# Redesigning a minibinder against a Flavobacteriaceae mobilization protein

The target was a mobilization protein from Flavobacteriaceae, or possibly one domain of it. Its binding site was formed by two helical stretches and the loops beside them.

Target sequence: MFGLFKKHPNFNSPEDKLKHEMHTKIANRAILIYRESPLKGTMLEGRALVDGINQAKEFYSNRSISISEDYRVSRENTIKIIDECARSVYNELIES

Starting minibinder, 91 residues: SEIEIKRNLKNIDKELDEVEKYIDEVIKEYKEGGDKGEIKVVLKGIKRYLTSLYKQVEREAEASGSAKHQKLAAKLLKMIKRLIKKIDKYL

Predicted complex (target, then binder):
């Protein structure tokens, strides 16, 4: 058997895998929402971006049961990790 | 035209009054315990908008042959710099 299967980076736990993948999922969804906003290019564009991130967070939080099952992470920790990932997206934008 | 330059500069002057009010509201939200991550993203968005207004005022001043309009532009540039400095305290 050879390298047709991708190796994951060093995920120490199912929670680490969820953290990495959920950050990307939230960021990507927030960008899609933001791109369609009429507030882009105005003094309110930062609000539009915050709103996009919060909508993405709520979208995945509302699906926490299936995410919990898919990643084998407790329901409580799945919700916690989704919240943490939304904050990490905020931090990435602040530092950029 | 100088008529259009004057109109654009006066519109920006009024716009900056609204931007300052908004900045003050956002800073108040921060001081009252609002979410720091959200607020910093909002302030960065305002700063980007102010930067674009700064560039527009510079273009209007460069295009103008009127000392009166160039003086108004200089006032607006100083005001924009002050607002950016105010935002930078919270970034």
């Amino acid at each position: 058997m050879f390298g047709l299967f991708k190796k994951h980076p060093n995920f120490n736990s199912p929670e680490d895998k969820l953290k990495h993948e959920m950050h990307t999922k939230i960021a990507n969804r927030a960008i899609l929402i933001y791109r369609e906003s009429p507030l882009k290019g105005t003094m309110l564009e930062g609000r539009a971006l915050v709103d996009g991130i919060n909508q993405a967070k709520e979208f995945y939080s509302n699906r926490s049961i299936s995410i919990s099952e898919d990643y084998r992470v407790s329901r409580e920790n799945t919700i916690k990790i989704i919240d943490e990932c939304a904050r990490s997206v905020y931090n990435e934008l602040i530092e950029s | 035209s100088e008529i259009e330059i004057k109109r654009n500069l006066k519109n920006i002057d009024k716009e900056l009054d609204e931007v300052e009010k908004y900045i003050d509201e956002v800073i108040k939200e921060y001081k009252e315990g609002g979410d720091k991550g959200e607020i910093k993203v909002v302030l960065k968005g305002i700063k980007r908008y102010l930067t674009s207004l700064y560039k527009q005022v510079e273009r209007e001043a460069e295009a103008s042959g009127s000392a009166k309009h160039q003086k108004l532009a200089a006032k607006l540039l100083k005001m924009i710099k002050r607002l950016i400095k105010k935002i930078d305290k919270y970034l």

The site ran from the target's M43 loop, past the charged E45 and R47, to a hydrophobic surface of V50, Y90, L93 and I94, bordered by N54 and R87. The binder's first helix met target M43, L44 and R47, while its second helix made most of the other contacts. None of these binders was made or assayed, and all structures and outcomes were computed.

## 1. I46L

With I46L, predicted affinity was higher than for the starting design. In the binder's second helix, isoleucine had only grazed target M43, whereas leucine packed against it. Binder Y49 also gained contact with target G41. Leucine branches farther from the backbone, which may have suited both the helix and the approach to the methionine. This mutant became the running best.

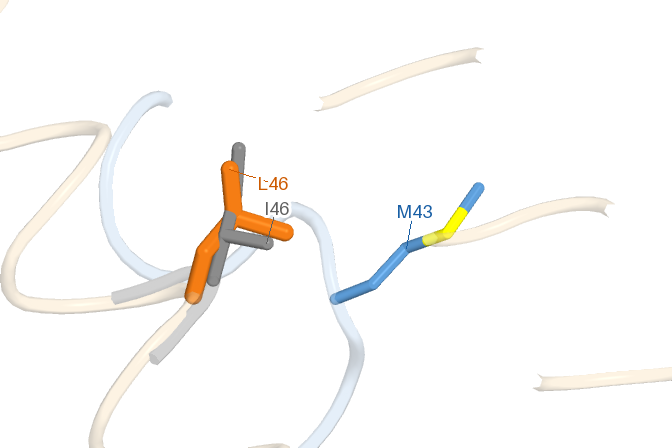
I46L beside target M43, with the old side chain in gray, the new one in orange and the target in blue. These views use one predicted model apiece and draw its polar contacts as dashes; some don't hold up in repeat predictions, and the text doesn't count them.

## 2. E29D/E38A/V41Y

The E29D/E38A/V41Y mutant was far less likely to bind, by the model, and was dropped. Binder E29 had formed a salt bridge with target R47, E38 had hydrogen-bonded to target N54, and V41 had sat against target V50, Y90, L93 and I94. No reliable complex was predicted afterward, so shortened polar side chains and crowding by tyrosine both remained possible causes.

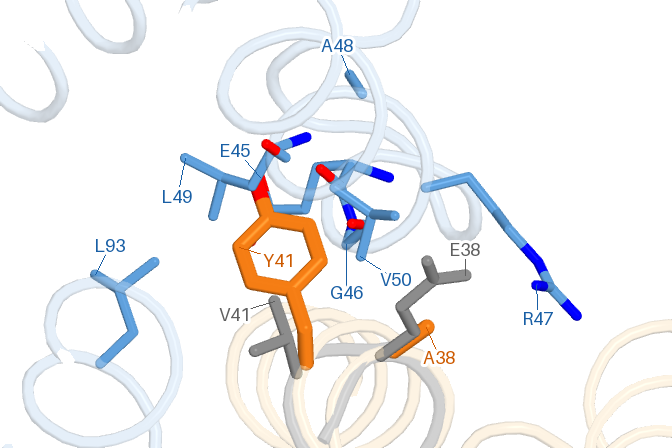
V41Y and E38A overlaid on the earlier pose, near target R47, L49, V50 and L93.

## 3. E38Y

The modelled interface deteriorated sharply with E38Y, and the change was not kept. Tyrosine still lay against target V50 and Y90, but glutamate's hydrogen bond to target N54 was gone. A bulky, neutral ring apparently fitted this partly polar edge less well than a flexible acid.

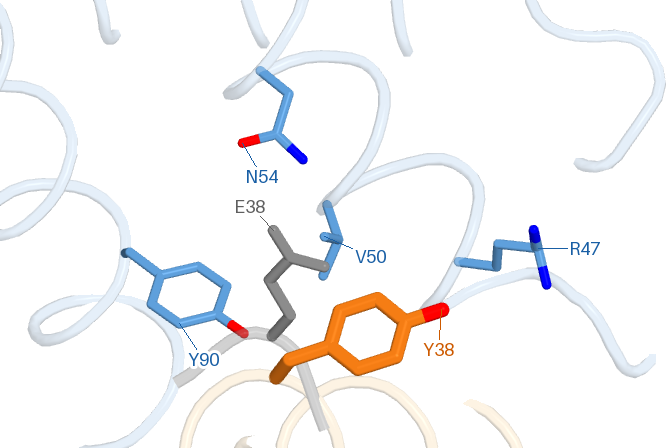
E38Y among target R47, V50, N54 and Y90.

## 4. G37L/H69L

Predicted affinity was much higher with G37L/H69L, and both changes were carried forward. Glycine, early in the second helix, had scarcely reached the target, while leucine packed against target R87, Y90, N91 and I94. Binder position 69, in the third helix, made no lasting contact before or after. G37L was therefore the likelier contributor, covering hydrophobic surface with a helix-favoring residue, although it was not tested alone. The gain came despite binder E38 losing its hydrogen bond to target N54.

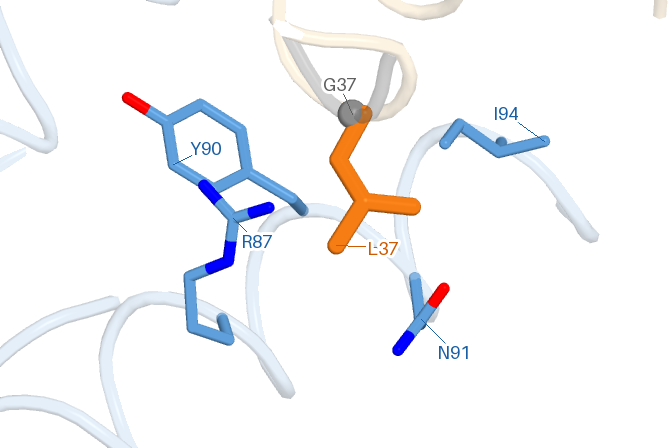
G37L with target R87, Y90, N91 and I94.

## 5. D17T/L46I/L77M

D17T/L46I/L77M left predicted affinity about the same, and the running best stood. Binder positions 17 and 77 stayed out of steady contact. The restored isoleucine drew back from target M43 and binder Y49 lost target G41, while binder E38 regained its bond to target N54. These shifts may have offset each other, and leucine's earlier advantage seemed to depend on context.

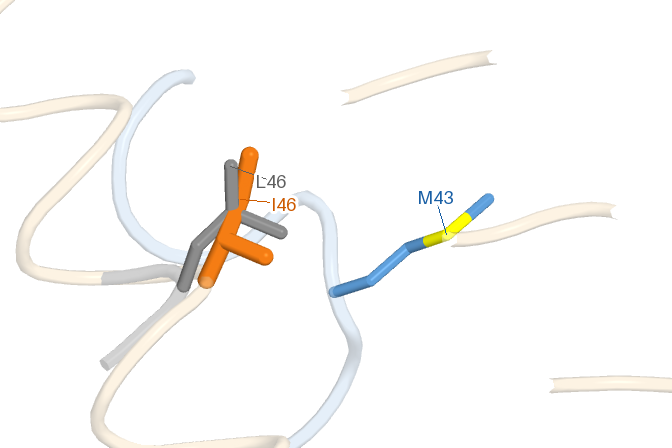
L46I next to target M43.

## 6. S1M/L37I/V41I

With S1M/L37I/V41I, the modelled interface deteriorated greatly, and the mutant was set aside. Binder residue 1 remained off the interface. Isoleucine at 37 kept target R87, Y90 and I94 but lost N91, and isoleucine at 41 traded target L93 for L49. Both of these changes preserved hydrophobicity, suggesting that shape mattered at one or both positions.

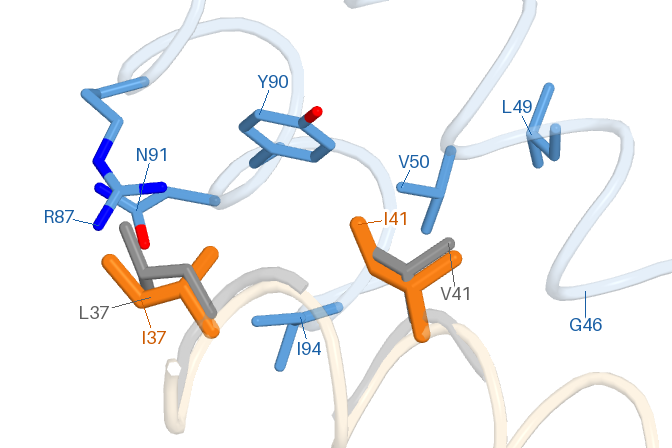
V41I and L37I near target L49, V50, R87, Y90, N91 and I94.

## 7. E29N/E38M/K40V

By the model, E29N/E38M/K40V was much less likely to bind, and it was discarded. The changes removed the acid paired with target R47, the acid beside target V50 and Y90, and the long lysine resting on target I94. The mutant could not be placed with confidence, so no new contacts showed which loss mattered.

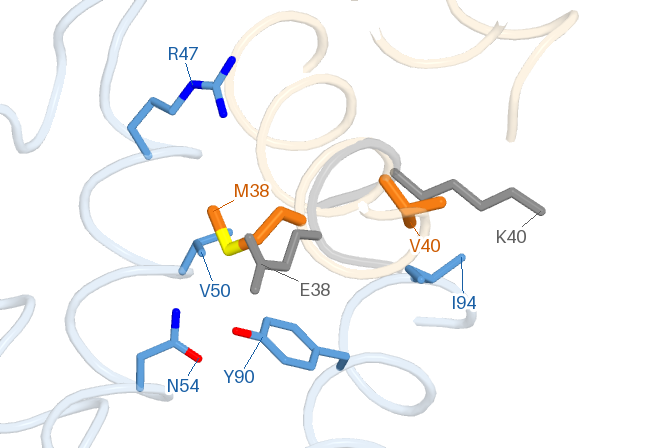
E38M and K40V laid onto the earlier pose, with target R47, V50, N54, Y90 and I94.

## 8. E18A/E29Y/L37A

E18A/E29Y/L37A had far lower predicted affinity and was not adopted. Binder E18 had only brushed target M43, making the other changes more plausible causes. Tyrosine could not supply E29's charge to target R47, and alanine lacked L37's reach toward target Y90 and I94. With the mutant's pose uncertain, this remained an inference.

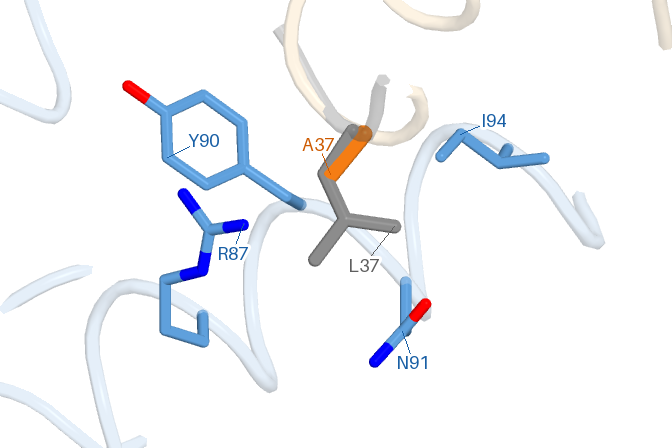
L37A superimposed on the earlier pose, facing target R87, Y90, N91 and I94.

## 9. E38L/K44E

The modelled interface deteriorated markedly with E38L/K44E, leaving the running best in place. Leucine preserved the packing against target V50 and Y90. Binder K44 had donated hydrogen bonds to the backbone of target I94 and S96, whereas glutamate found no stable partner. An acid would be expected to suit the carbonyls at a helix's C-terminal end poorly, though losing binder E38 may also have contributed.

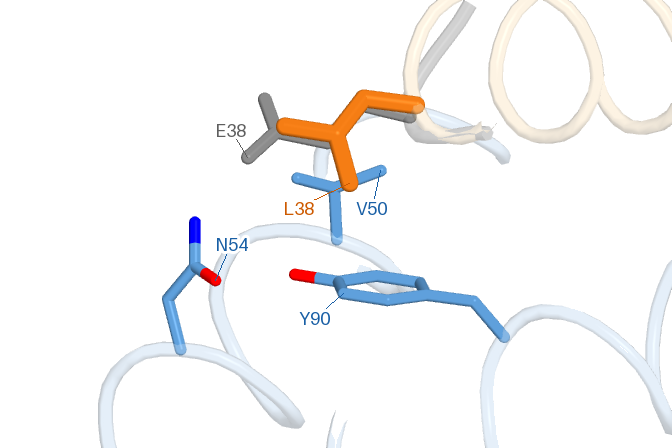
E38L beside target V50, N54 and Y90.

## 10. V19A/L46A/Y49I

V19A/L46A/Y49I was more likely to bind, by the model, and became the running best. Both alanines kept their predecessors' contact with target M43. Isoleucine retained tyrosine's packing against target G41, T42 and M43 and added target E45. Binder L50 now reached target M43 too, and binder E38 recovered its bond to target N54. Smaller side chains may have let the target loop settle between the binder's helices, but no single change could be credited.

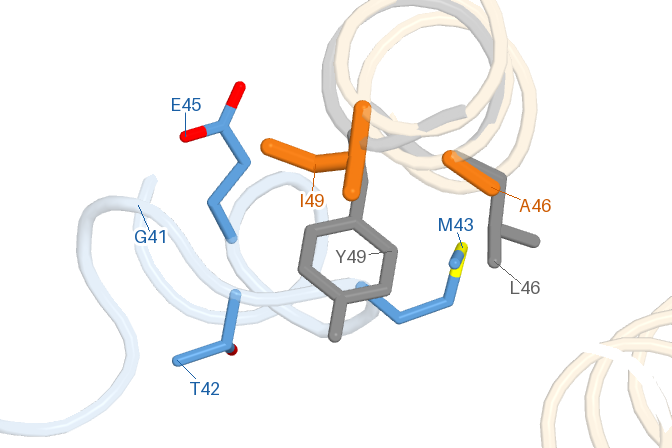
Y49I and L46A with target G41, T42, M43 and E45.

## 11. E38D

Predicted affinity was much lower with E38D, so glutamate stayed. Aspartate still touched target V50 and Y90, but its hydrogen bond went to target Y90 instead of N54. Binder D35 lost its salt bridge to target R87, and binder L37 lost target N91 and I94. Since the charge was unchanged, the shorter side chain probably disturbed the seating of this whole region.

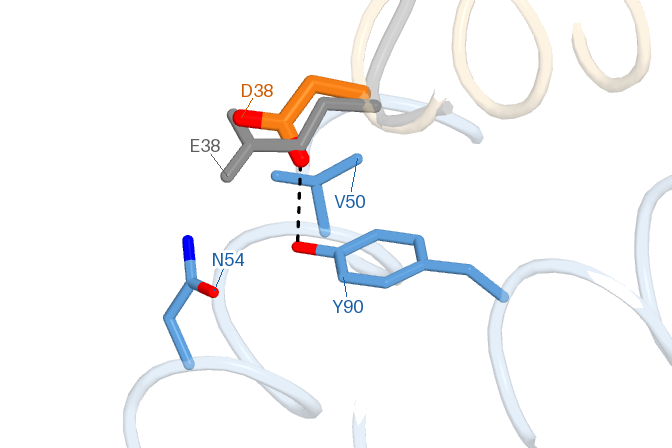
E38D near target V50, N54 and Y90.

## 12. Y22K/L37E/I49Y

Y22K/L37E/I49Y made the modelled interface deteriorate severely and was rejected. Lysine kept target M43 but lost tyrosine's packing on target L44 and R47, along with the hydrogen bond to that arginine. Glutamate at 37 formed a salt bridge with target R87 but gave up target N91. Tyrosine at 49 lacked isoleucine's contacts with target G41 and E45.

Binder A46 and L50 also left target M43, although binder I23 reached it and binder V41 gained target G46. The new contacts, salt bridge included, apparently could not make up for the lost packing.

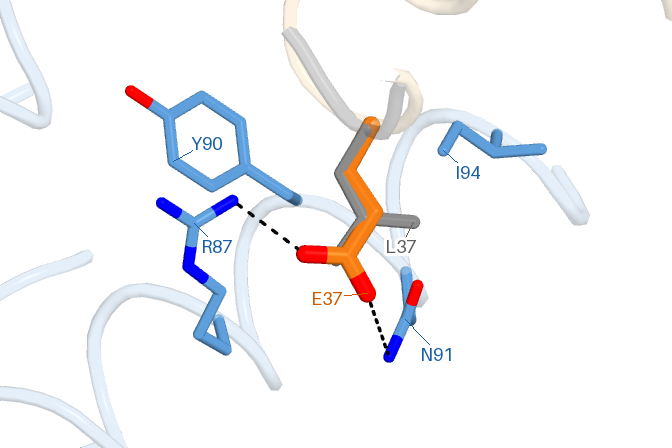
L37E facing target R87, Y90, N91 and I94.

## 13. V42S

The V42S mutant was about as likely to bind, by the model, and was not carried forward. Valine in the second helix had packed against target R47, while serine only skimmed target G46, R47 and V50. Binder V41 gained contact with target G46. Either the valine's packing contributed little or its neighbor compensated.

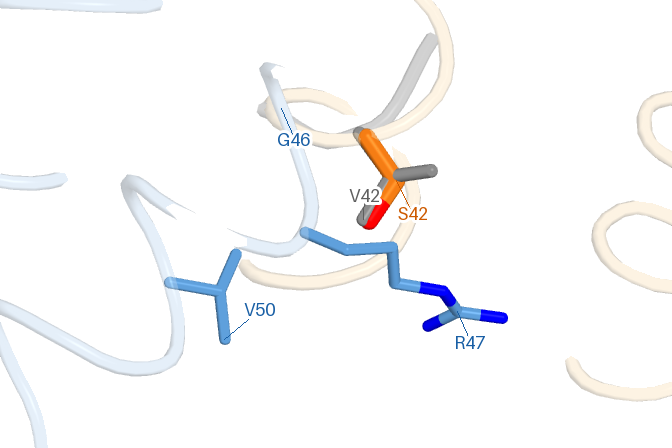
V42S alongside target G46, R47 and V50.

## 14. E29K/D35Y/E38D

With E29K/D35Y/E38D, predicted affinity was far lower, and the running best was retained. The changes removed the acidic partners of target R47 and R87 and shortened the side chain that had reached target N54. No dependable pose emerged. E38D had already been costly alone, so any further penalty, such as repulsion between lysine and target R47, could not be separated out.

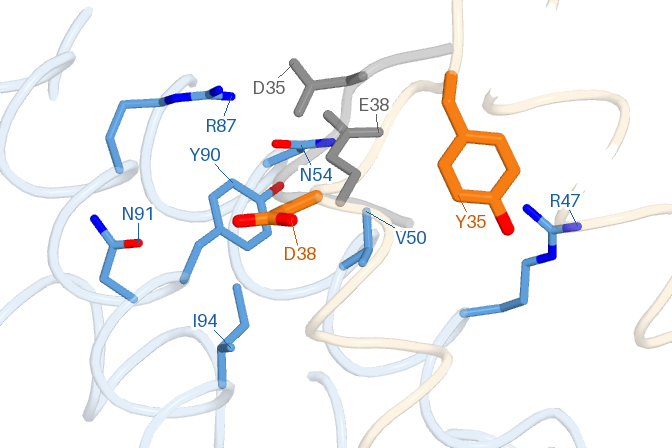
E38D and D35Y overlaid on the earlier pose, near target V50, N54, R87 and Y90.

## 15. Y22R/E29N/K44R

Y22R/E29N/K44R was far less likely to bind, by the model, and was dropped. Binder Y22 and E29 had both held target R47, while binder K44 had bonded to the backbone of target I94 and S96. Adding positive charge near the target's arginine while removing its acidic partner may have been unfavorable, but the predicted complex was too uncertain to confirm this.

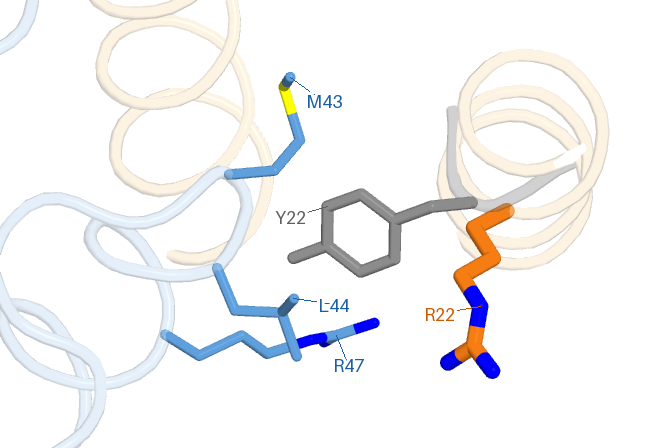
Y22R placed on the earlier pose, with target M43, L44 and R47.

## 16. E38W/K44L/G45Y

E38W/K44L/G45Y gave much lower predicted affinity and was not kept. Tryptophan replaced the acid bonded to target N54, and leucine could not reproduce lysine's hydrogen bonds to the target backbone. Binder G45 had lightly touched target E45 and G46, where a tyrosine might not have had room. Without a trustworthy pose, the cause stayed unresolved.

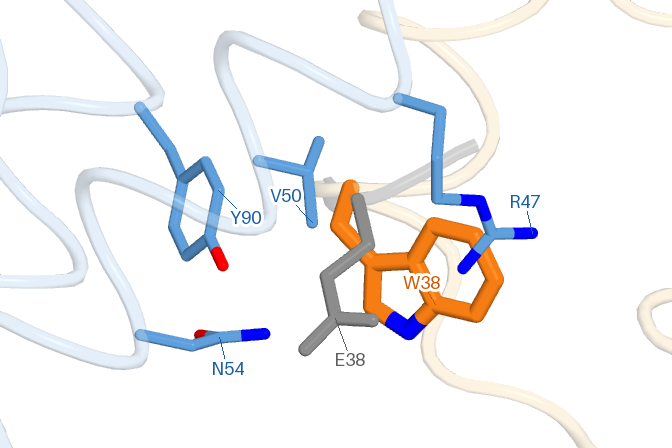
E38W among target R47, V50, N54 and Y90.

## The final design

The best design overall was mutant 10, which differed from the start by V19A/G37L/I46A/Y49I/H69L. Its interface was modelled confidently, and its predicted affinity was far higher than that of the starting design.

Final sequence: SEIEIKRNLKNIDKELDEAEKYIDEVIKEYKEGGDKLEIKVVLKGAKRILTSLYKQVEREAEASGSAKLQKLAAKLLKMIKRLIKKIDKYL

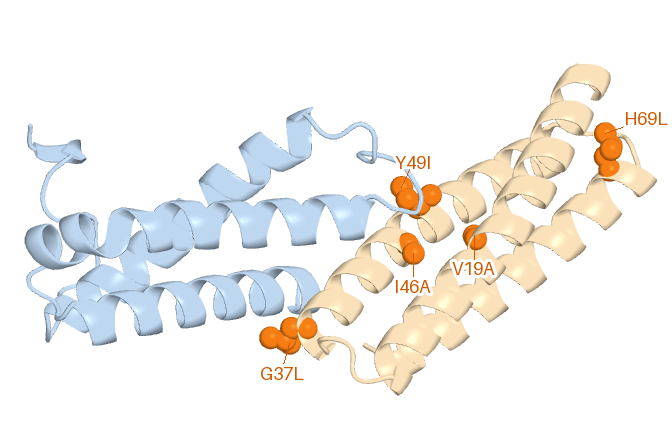
The final complex, with the target in pale blue, the binder in pale orange and the side chains that differ from the start as orange spheres.

## What this target wanted from a binder

The predictions favored well-fitted aliphatic side chains at both hydrophobic patches. Binder L37 and V41 covered the surface around target Y90 and I94, and a mutant with isoleucine at both fared poorly. Around target M43, the preferred combination was small residues at binder 19 and 46 with isoleucine at 49, supported by binder Y22 and L50.

Among polar residues, the clearest predicted preference was for glutamate at binder 38, where tyrosine and aspartate each caused a large decline alone. Its hydrogen bond to target N54 was probably only part of the reason, since one improved design lacked it. The favored designs also kept binder Y22 and E29 at target R47, binder D35 at target R87, and binder K44 at the target's C-terminal backbone, although these were only changed in combination. The salt bridge from binder R48 to target E45 went untested, while binder position 42 tolerated serine.

The predictions argued against resizing binder E38 and, less directly, against removing the acids facing the target's arginines, reversing the charge at binder 44, or placing large aromatic rings at binder 41 and 45.